The target is a PAS fold-4 domain-containing protein from Desulfohalobiaceae, or possibly one domain of it: MDTAIDFETIVQKVAQVAIVLDAELTIVWANAKAAEVAGCDPVGQKCYAVYQDRQTPCEGCHTLETFATGKSIPNTSTVTEADGSQRFFDGFTTVVGRDADGTIRYVAEVAGEVPHL

The starting design is a 92-residue minibinder: NSFEDLLEFVLELKEEVEDEDDYRDKQHLEWVVIVLVLLYLVYKKAGSDDDDEEYSRKFFKEEIKEALEFLRDYFGFDEEVVEKILEFIDNN

Predicted structure:
Amino acid sequence: MDTAIDFETIVQKVAQVAIVLDAELTIVWANAKAAEVAGCDPVGQKCYAVYQDRQTPCEGCHTLETFATGKSIPNTSTVTEADGSQRFFDGFTTVVGRDADGTIRYVAEVAGEVPHL
Amino acid sequence: NSFEDLLEFVLELKEEVEDEDDYRDKQHLEWVVIVLVLLYLVYKKAGSDDDDEEYSRKFFKEEIKEALEFLRDYFGFDEEVVEKILEFIDNN
């Protein structure tokens, strides 16, 4: 209990976006930065809907590639805010959970905001 | 327990890089900390039942090794730092 609270506090305070997704691309966990970027609590929503305003997964989704391969994949992304301004992110997707038979259950996206240049 | 020991080890490495000589290594160690904590949170919540916790722990070590090698090979994470963490994992 106490250890989980301390560790979660560490990742809640980082300046990086951290989200955990299931195989349906539903966000099952998100840190404070991820919620700030989304403008809402993104948990329970599809990543492509909340961050990209889409109804289907993005073409070439690196999260799905990690689900398919088990490998970490570098990922750059752009999030467009309601006023049309854009924010740019650089990071990666990586496996953070499997069940006992090795099936990949959870993939994380970790990303830092970069300047538009 | 071996997860907490690994996290403490990585946090100590991160503190040692607080000088101004390599901010890239500090960022990479922060990414390692994030991945470790996310692995912990997922496995702790999934492992509250008593089925296959030891098996889940084996996958935990494999996942962090994969991430370390990826950070080394793609993002240029310092090979000596990566080797220290991998050696710690192999010895614990």
């Amino acid at each position: 209990m106490d250890t989980a609270i301390d560790f979660e506090t560490i990742v809640q305070k980082v300046a990086q976006v951290a989200i955990v997704l299931d195989a349906e691309l539903t966000i099952v966990w998100a840190n404070a930065k991820a919620a700030e970027v989304a403008g809402c609590d993104p948990v329970g929503q599809k990543c492509y809907a909340v961050y990209q305003d889409r109804q289907t997964p993005c073409e070439g989704c690196h999260t799905l590639e990690t689900f398919a391969t088990g490998k970490s994949i570098p990922n750059t992304s752009t999030v467009t805010e309601a006023d049309g301004s854009q924010r740019f992110f650089d990071g990666f997707t990586t496996v953070v959970g499997r069940d006992a038979d090795g099936t990949i259950r959870y993939v994380a996206e970790v990303a830092g905001e970069v300047p538009h240049l | 327990n071996s997860f907490e020991d690994l996290l403490e080890f990585v946090l100590e490495l991160k503190e040692e890089v607080e000088d101004e000589d390599d901010y890239r290594d500090k960022q990479h160690l922060e990414w390692v900390v994030i991945v470790l904590v996310l692995l912990y949170l997922v496995y702790k919540k999934a492992g509250s039942d008593d089925d296959d916790e030891e098996y889940s722990r084996k996958f935990f070590k494999e996942e962090i090794k994969e991430a370390l090698e990826f950070l080394r090979d793609y993002f240029g994470f310092d090979e000596e730092v990566v080797e220290k963490i991998l050696e710690f994992i192999d010895n614990n």

The site is a largely hydrophobic face of the target's strands, including Val20, Trp29, Phe92, Val96 and Val110. It is bordered by a helix bearing Phe7 and Val11 and by polar residues such as Gln16, Ser72 and Arg98. The binder lays its second helix across this face, with its first helix beside target Phe7 and its third along the opposite edge.

Nothing here is measured in a lab: every structure and outcome is a computed prediction. Each mutant changes binder residues in the template, the best design so far, and is compared with it.

## Mutant 1: positions 7 and 38

Arginine goes in place of Leu7, which touches target Phe7, and lysine in place of Leu38, which rests on target Val20 and Trp29. Predicted binding is greatly diminished, so the starting design remains the template. Arg7 still reaches target Phe7, but Lys38 loses both partners and only grazes target Val96. Burying charge is costly, which probably matters on this hydrophobic surface.

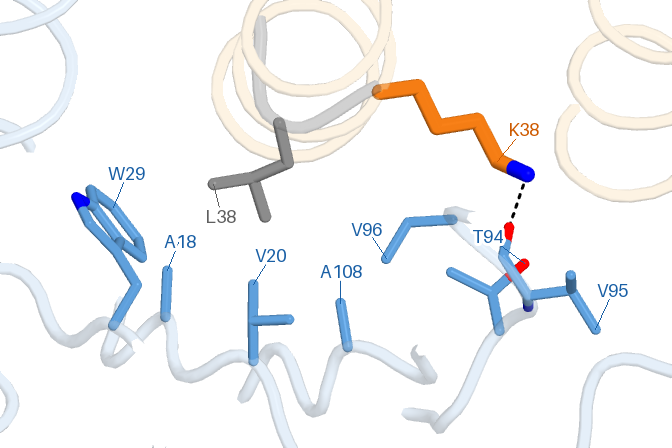
Lysine in place of Leu38 near target Val20, Trp29 and Val96, with the old side chain gray, the new one orange and target residues blue. In every panel, a dashed line is a polar contact in that particular model; the text goes by what most predictions agree on, which may be fewer bonds.

## Mutant 2: positions 3 and 71

Here valine is in place of Phe3, which contacts target Phe7, and phenylalanine in place of Leu71, which brushes target Phe92. In the prediction, the pair neither helps nor hurts binding, and the template stays. Val3 makes no lasting contact, while Phe71 settles against target Phe92, so a loss and a gain may cancel.

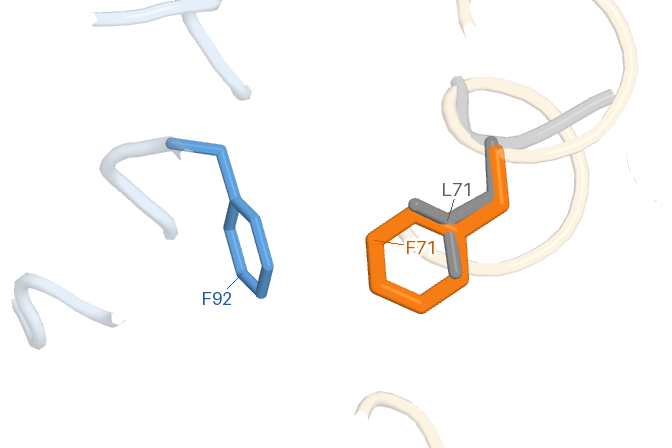
Phenylalanine in place of Leu71, with target Phe92.

## Mutant 3: positions 43 and 59

Leucine in place of Tyr43 accompanies alanine in place of Phe59. The tyrosine hydrogen-bonds to the backbone of target Arg98, and the phenylalanine lies against target Arg98 and Gly102. This variant brings no predicted gain or loss and is set aside. Neither new residue holds a target contact, suggesting that this template depends little on either ring.

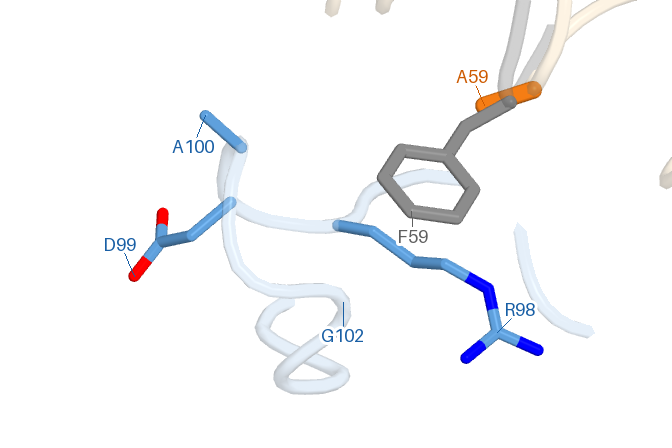
Alanine in place of Phe59, with target Arg98 and Gly102.

## Mutant 4: positions 27 and 43

This mutant has alanine in place of Gln27, which skims target Gln16, and phenylalanine in place of Tyr43, the partner of target Arg98's backbone. The mutations have a neutral influence on modelled binding and are not kept. Both positions lose touch with the target. Phenylalanine lacks tyrosine's hydroxyl, and the hydrogen bond again appears dispensable.

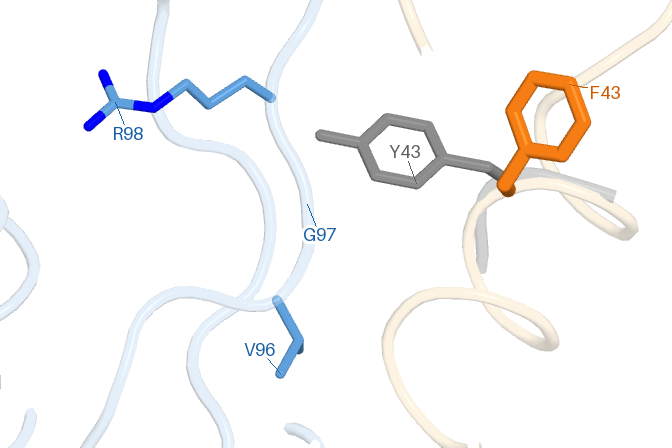
Phenylalanine in place of Tyr43, with target Val96, Gly97 and Arg98.

## Mutant 5: positions 35 and 63

Isoleucine goes in place of Val35, which sits on target Phe92 and Thr94, and aspartate in place of Glu63, which touches target Val95 and forms a salt bridge with target Arg98. Predicted binding is preserved, and the template is unchanged. Both new residues keep the same partners, probably because each retains the old chemistry, branched hydrocarbon or acid.

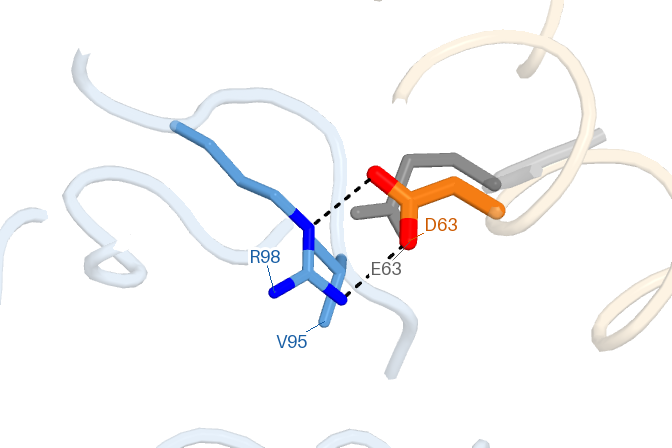
Aspartate in place of Glu63, with target Val95 and Arg98.

## Mutant 6: positions 46 and 75

Leucine in place of Ala46, which has no persistent target contact, comes with lysine in place of Phe75, a loop residue against target Phe92. In the prediction, the pair helps binding, and this mutant becomes the template. Leu46 lightly touches target Val28 and Tyr106. Lys75 meets target Pro74 and Gly91, hydrogen-bonds to the latter's backbone and forms a salt bridge with target Asp90. That complementary charge is a plausible explanation, though the leucine may contribute.

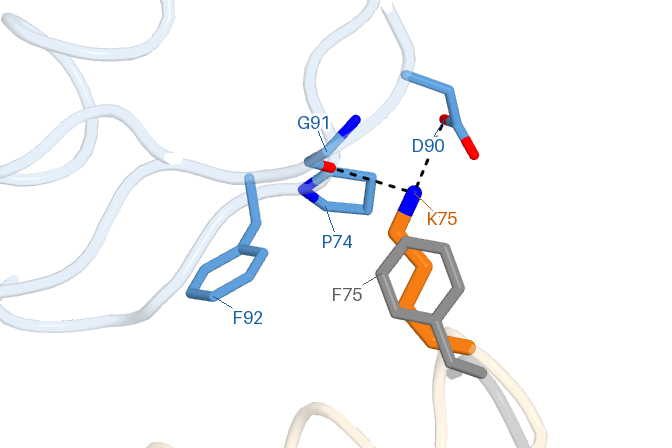
Lysine in place of Phe75, with target Pro74, Asp90, Gly91 and Phe92.

## Mutant 7: positions 31 and 38

Histidine goes in place of Trp31, which hydrogen-bonds to target Gln16 and covers target Gly91, Phe92 and Val110. Arginine goes in place of Leu38, which contacts target Val20, Trp29 and Val96. This variant is predicted to bind far worse and is dropped. No reliable bound arrangement emerges, so its contacts cannot be read. Shrinking the ring and putting charge on a hydrophobic patch could each be responsible.

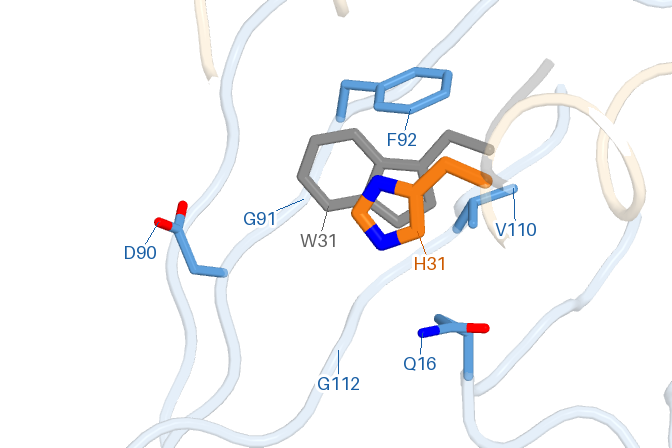
Histidine in place of Trp31, with target Gln16, Phe92 and Val110.

## Mutant 8: positions 30 and 43

Phenylalanine in place of Glu30 is paired with aspartate in place of Tyr43. The glutamate touches target Val14 and hydrogen-bonds to target Gln16, while the tyrosine bonds to target Arg98's backbone. The mutations disfavor predicted binding and are discarded. Phe30 keeps only target Val14, Asp43 contacts nothing steadily, and binder Trp31 also loses its bond to target Gln16. Since position 43 has tolerated other replacements, the lost Gln16 bonds are the likelier cause.

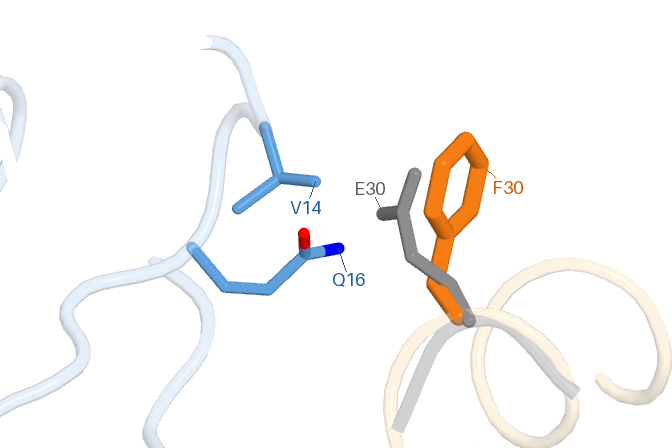
Phenylalanine in place of Glu30, with target Val14 and Gln16.

## Mutant 9: positions 11 and 55

Serine goes in place of Leu11, which grazes target Ile5, and isoleucine in place of Tyr55, which leans on target Ala100. Modelled binding is preserved, and the template stands. Ser11 is out of contact, while Ile55 still meets target Ala100. That small contact apparently needs no aromatic ring.

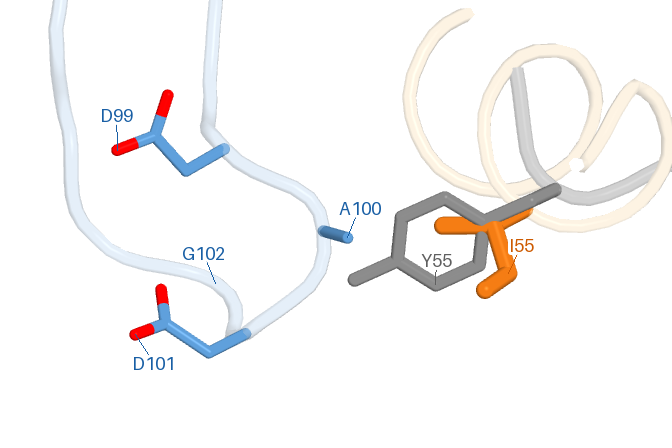
Isoleucine in place of Tyr55, with target Asp99 through Gly102.

## Mutant 10: positions 42 and 63

Phenylalanine goes in place of Val42, which touches target Val96 and Tyr106, and aspartate in place of Glu63, the partner of target Val95 and Arg98. Together they are predicted to help binding, making this the new template. Phe42 spans target Val20, Val28, Trp29 and Tyr106, while Asp63 retains its contacts and salt bridge. The ring probably fills hydrophobic space that valine cannot reach, although it is not tested alone.

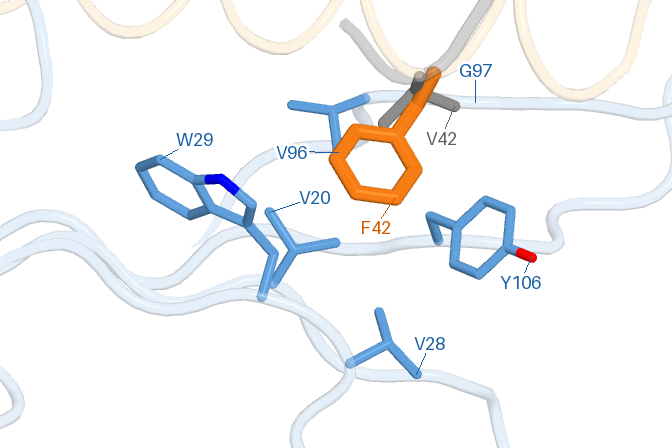
Phenylalanine in place of Val42, with target Val20, Val28, Trp29 and Tyr106.

## Mutant 11: positions 31 and 39

Phenylalanine in place of Trp31 accompanies isoleucine in place of Leu39. The tryptophan bonds to target Gln16 and covers target Gly91, Phe92 and Val110, and the leucine touches target Val96. This variant is expected to bind worse and is dropped. Ile39 keeps its partner, and Phe31 still nestles against the target, now reaching its Ala111 and Gly112. However, phenylalanine has no ring NH to donate to target Gln16, which may explain the decline.

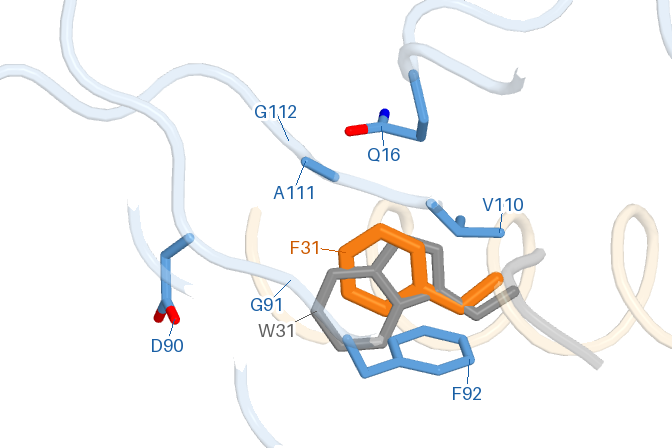
Phenylalanine in place of Trp31, with target Gln16, Phe92, Val110 and Gly112.

## Mutant 12: positions 27 and 34

Glutamate goes in place of Gln27, which brushes target Gln16 and Gly112, and leucine in place of Ile34, which sits among target Val11, Val14, Gln16 and Val110. The mutations disfavor computed binding and are not kept. Glu27 makes no steady contact and Leu34 keeps the same partners, but binder Glu30 loses target Val14 and Gln16. Either the added charge or the altered branching might displace it.

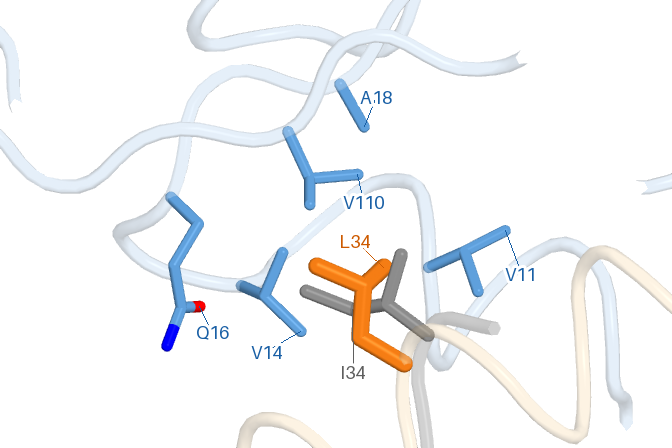
Leucine in place of Ile34, with target Val11, Val14, Gln16 and Val110.

## Mutant 13: positions 7 and 43

Isoleucine in place of Leu7, which touches target Ile5 and Phe7, comes with asparagine in place of Tyr43, which now lies along target Val96 to Arg98 and keeps its hydrogen bond. Predicted binding is preserved, and the template stays. Ile7 retains target Phe7, while Asn43 loses the tyrosine's contacts. Even this better-packed tyrosine seems to contribute little.

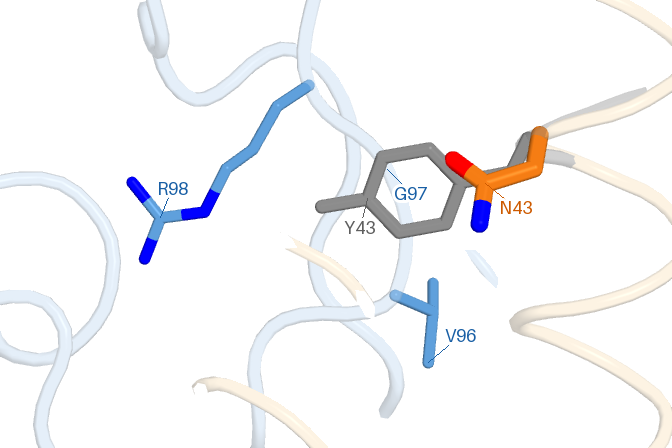
Asparagine in place of Tyr43, with target Val96, Gly97 and Arg98.

## Mutant 14: positions 55 and 74

Aspartate goes in place of Tyr55, which rests on target Ala100, and methionine in place of Tyr74, which skims target Pro74. In the prediction, the pair hurts binding badly and is discarded. Asp55 only grazes target Ala100, and Met74 target Gly91. Binder Lys75 loses its salt bridge and hydrogen bond, perhaps because its neighbor has changed. Asp55 may also be repelled by target Asp99 and Asp101.

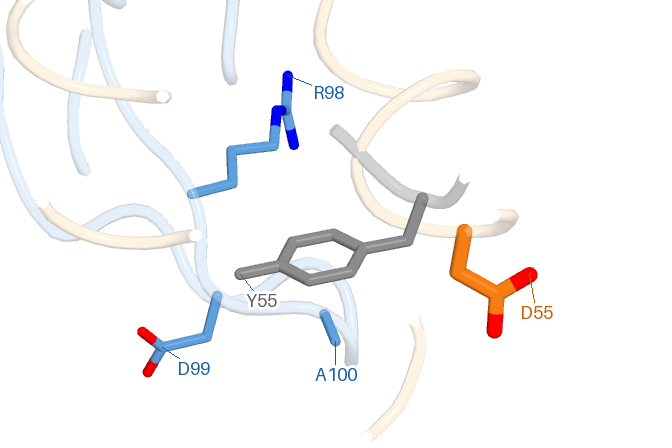
Aspartate in place of Tyr55, with target Arg98, Asp99 and Ala100.

## Mutant 15: positions 42 and 59

Leucine goes in place of both Phe42, which spans target Val20, Val28, Trp29 and Tyr106, and Phe59, which now contacts target Arg98 and Ala100 to Gly102. This variant is predicted to bind worse and is dropped. Leu42 gains target Val96 but gives up target Val28 and Trp29, and Leu59 keeps only target Arg98. Reduced coverage at either position could account for the result.

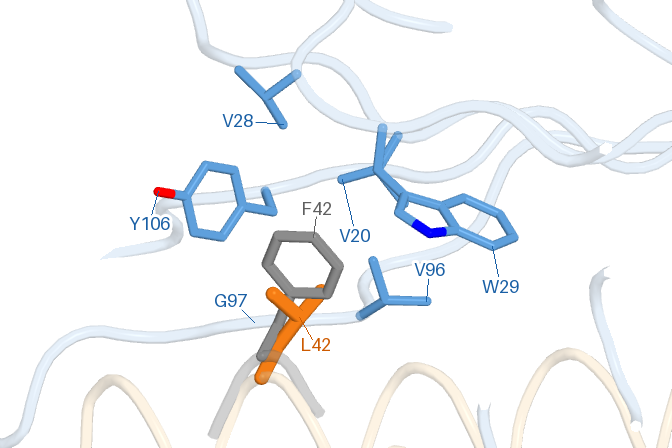
Leucine in place of Phe42, with target Val20, Val28, Trp29, Val96 and Tyr106.

## Mutant 16: positions 59 and 71

Alanine goes in place of Phe59, which lies against target Arg98 and the following loop, and isoleucine in place of Leu71, which touches target Phe92. The mutations disfavor modelled binding and are set aside. Ile71 keeps its partner, while Ala59 scarcely reaches target Arg98. The same alanine is tolerated in mutant 3, so either the ring matters more in this template or the isoleucine carries the cost.

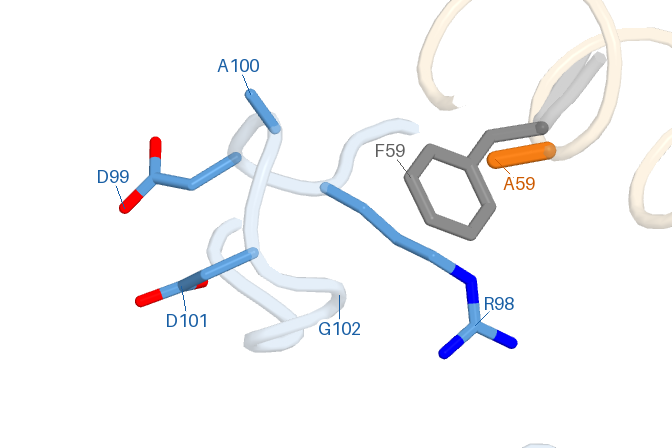
Alanine in place of Phe59, with target Arg98, Ala100, Asp101 and Gly102.

## Mutant 17: positions 55 and 70

Asparagine in place of Tyr55, which leans on target Ala100, joins methionine in place of Phe70, which contacts target Ser72, Ile73, Pro74 and Phe92. Predicted binding is enhanced, and this becomes the template. Asn55 only brushes target Ala100, and Met70 keeps every partner but target Ile73. These contacts do not explain the gain. Flexible methionine may let neighbors settle, since binder Trp31, Glu66 and Lys75 pick up contacts.

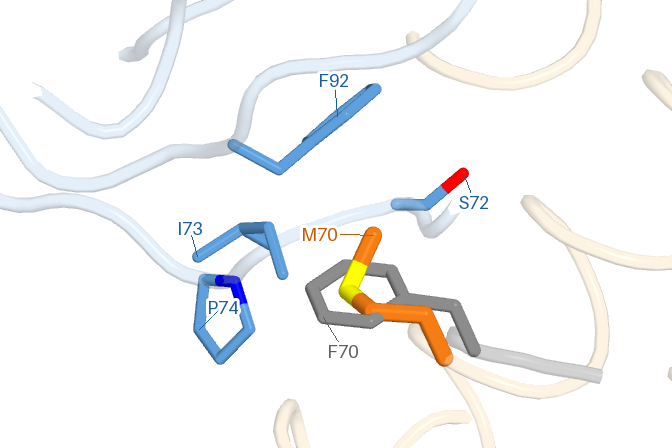
Methionine in place of Phe70, with target Ser72, Ile73, Pro74 and Phe92.

## Mutant 18: positions 3 and 35

Tryptophan goes in place of Phe3, which touches target Phe7, and isoleucine in place of Val35, which sits on target Phe92 and Thr94. The pair is predicted to hurt binding and is not kept. Trp3 finds no stable contact, and Ile35 loses target Thr94. Mutants 2 and 5 tolerate losing Phe3 and introducing Ile35, respectively, so the cause is uncertain.

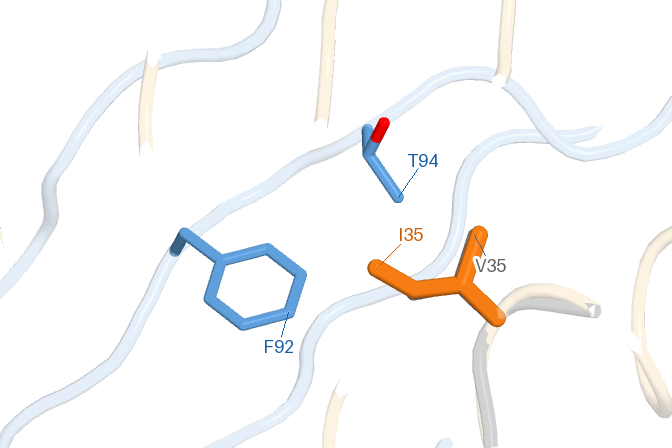
Isoleucine in place of Val35, with target Phe92 and Thr94.

## Mutant 19: positions 34 and 56

Tyrosine goes in place of Ile34, which sits among target Val11, Val14, Gln16 and Val110, and glycine in place of Ser56, which grazes target Ala100. This variant is predicted to bind far worse and is dropped. Tyr34 keeps only target Gln16 and Val110, Gly56 is out of contact, and binder Glu30 loses its hydrogen bond. Tyrosine probably fits this niche poorly, and glycine may loosen the third helix.

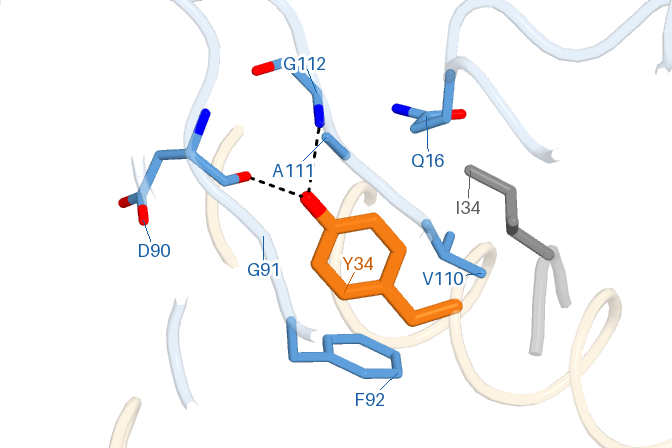
Tyrosine in place of Ile34, with target Gln16, Phe92 and Val110, and the old binder laid onto the new pose.

## What the target wants

The best design overall is mutant 17: NSFEDLLEFVLELKEEVEDEDDYRDKQHLEWVVIVLVLLYLFYKKLGSDDDDEENSRKFFKEDIKEALEMLRDYKGFDEEVVEKILEFIDNN

It carries Phe42, Leu46, Asn55, Asp63, Met70 and Lys75. Its interface is confidently modelled, and it is predicted to bind far better than the starting design.

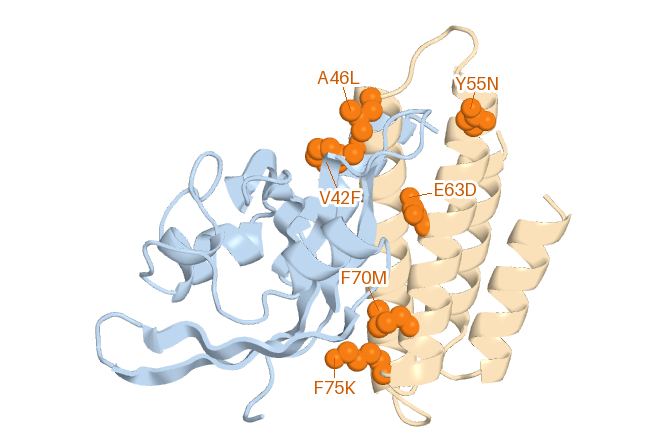
The final complex, with the target pale blue, the binder pale orange and side chains that differ from the start as orange spheres.

Because mutations come in pairs, individual preferences are inferences. The predictions favor a hydrophobic second helix on the binder: isoleucine at 34 against the target's valines, leucine at 38 and phenylalanine at 42 over target Val20 and Trp29, and leucine at 46 by target Tyr106. They also favor polar partners around that core: binder Trp31 and Glu30 bonding to target Gln16, lysine at 75 for target Asp90, and an acid at 63 for target Arg98. Methionine at 70 with asparagine at 55 fares well, and Phe59 and Tyr74 seem worth retaining, while position 43 is permissive.

The predictions argue against positive charge at binder position 38, smaller side chains at 31 or 42, a bulky ring at 34 and, more tentatively, an acid at 55. They also discourage mutations that disturb the binder's bonds to target Gln16 or Asp90.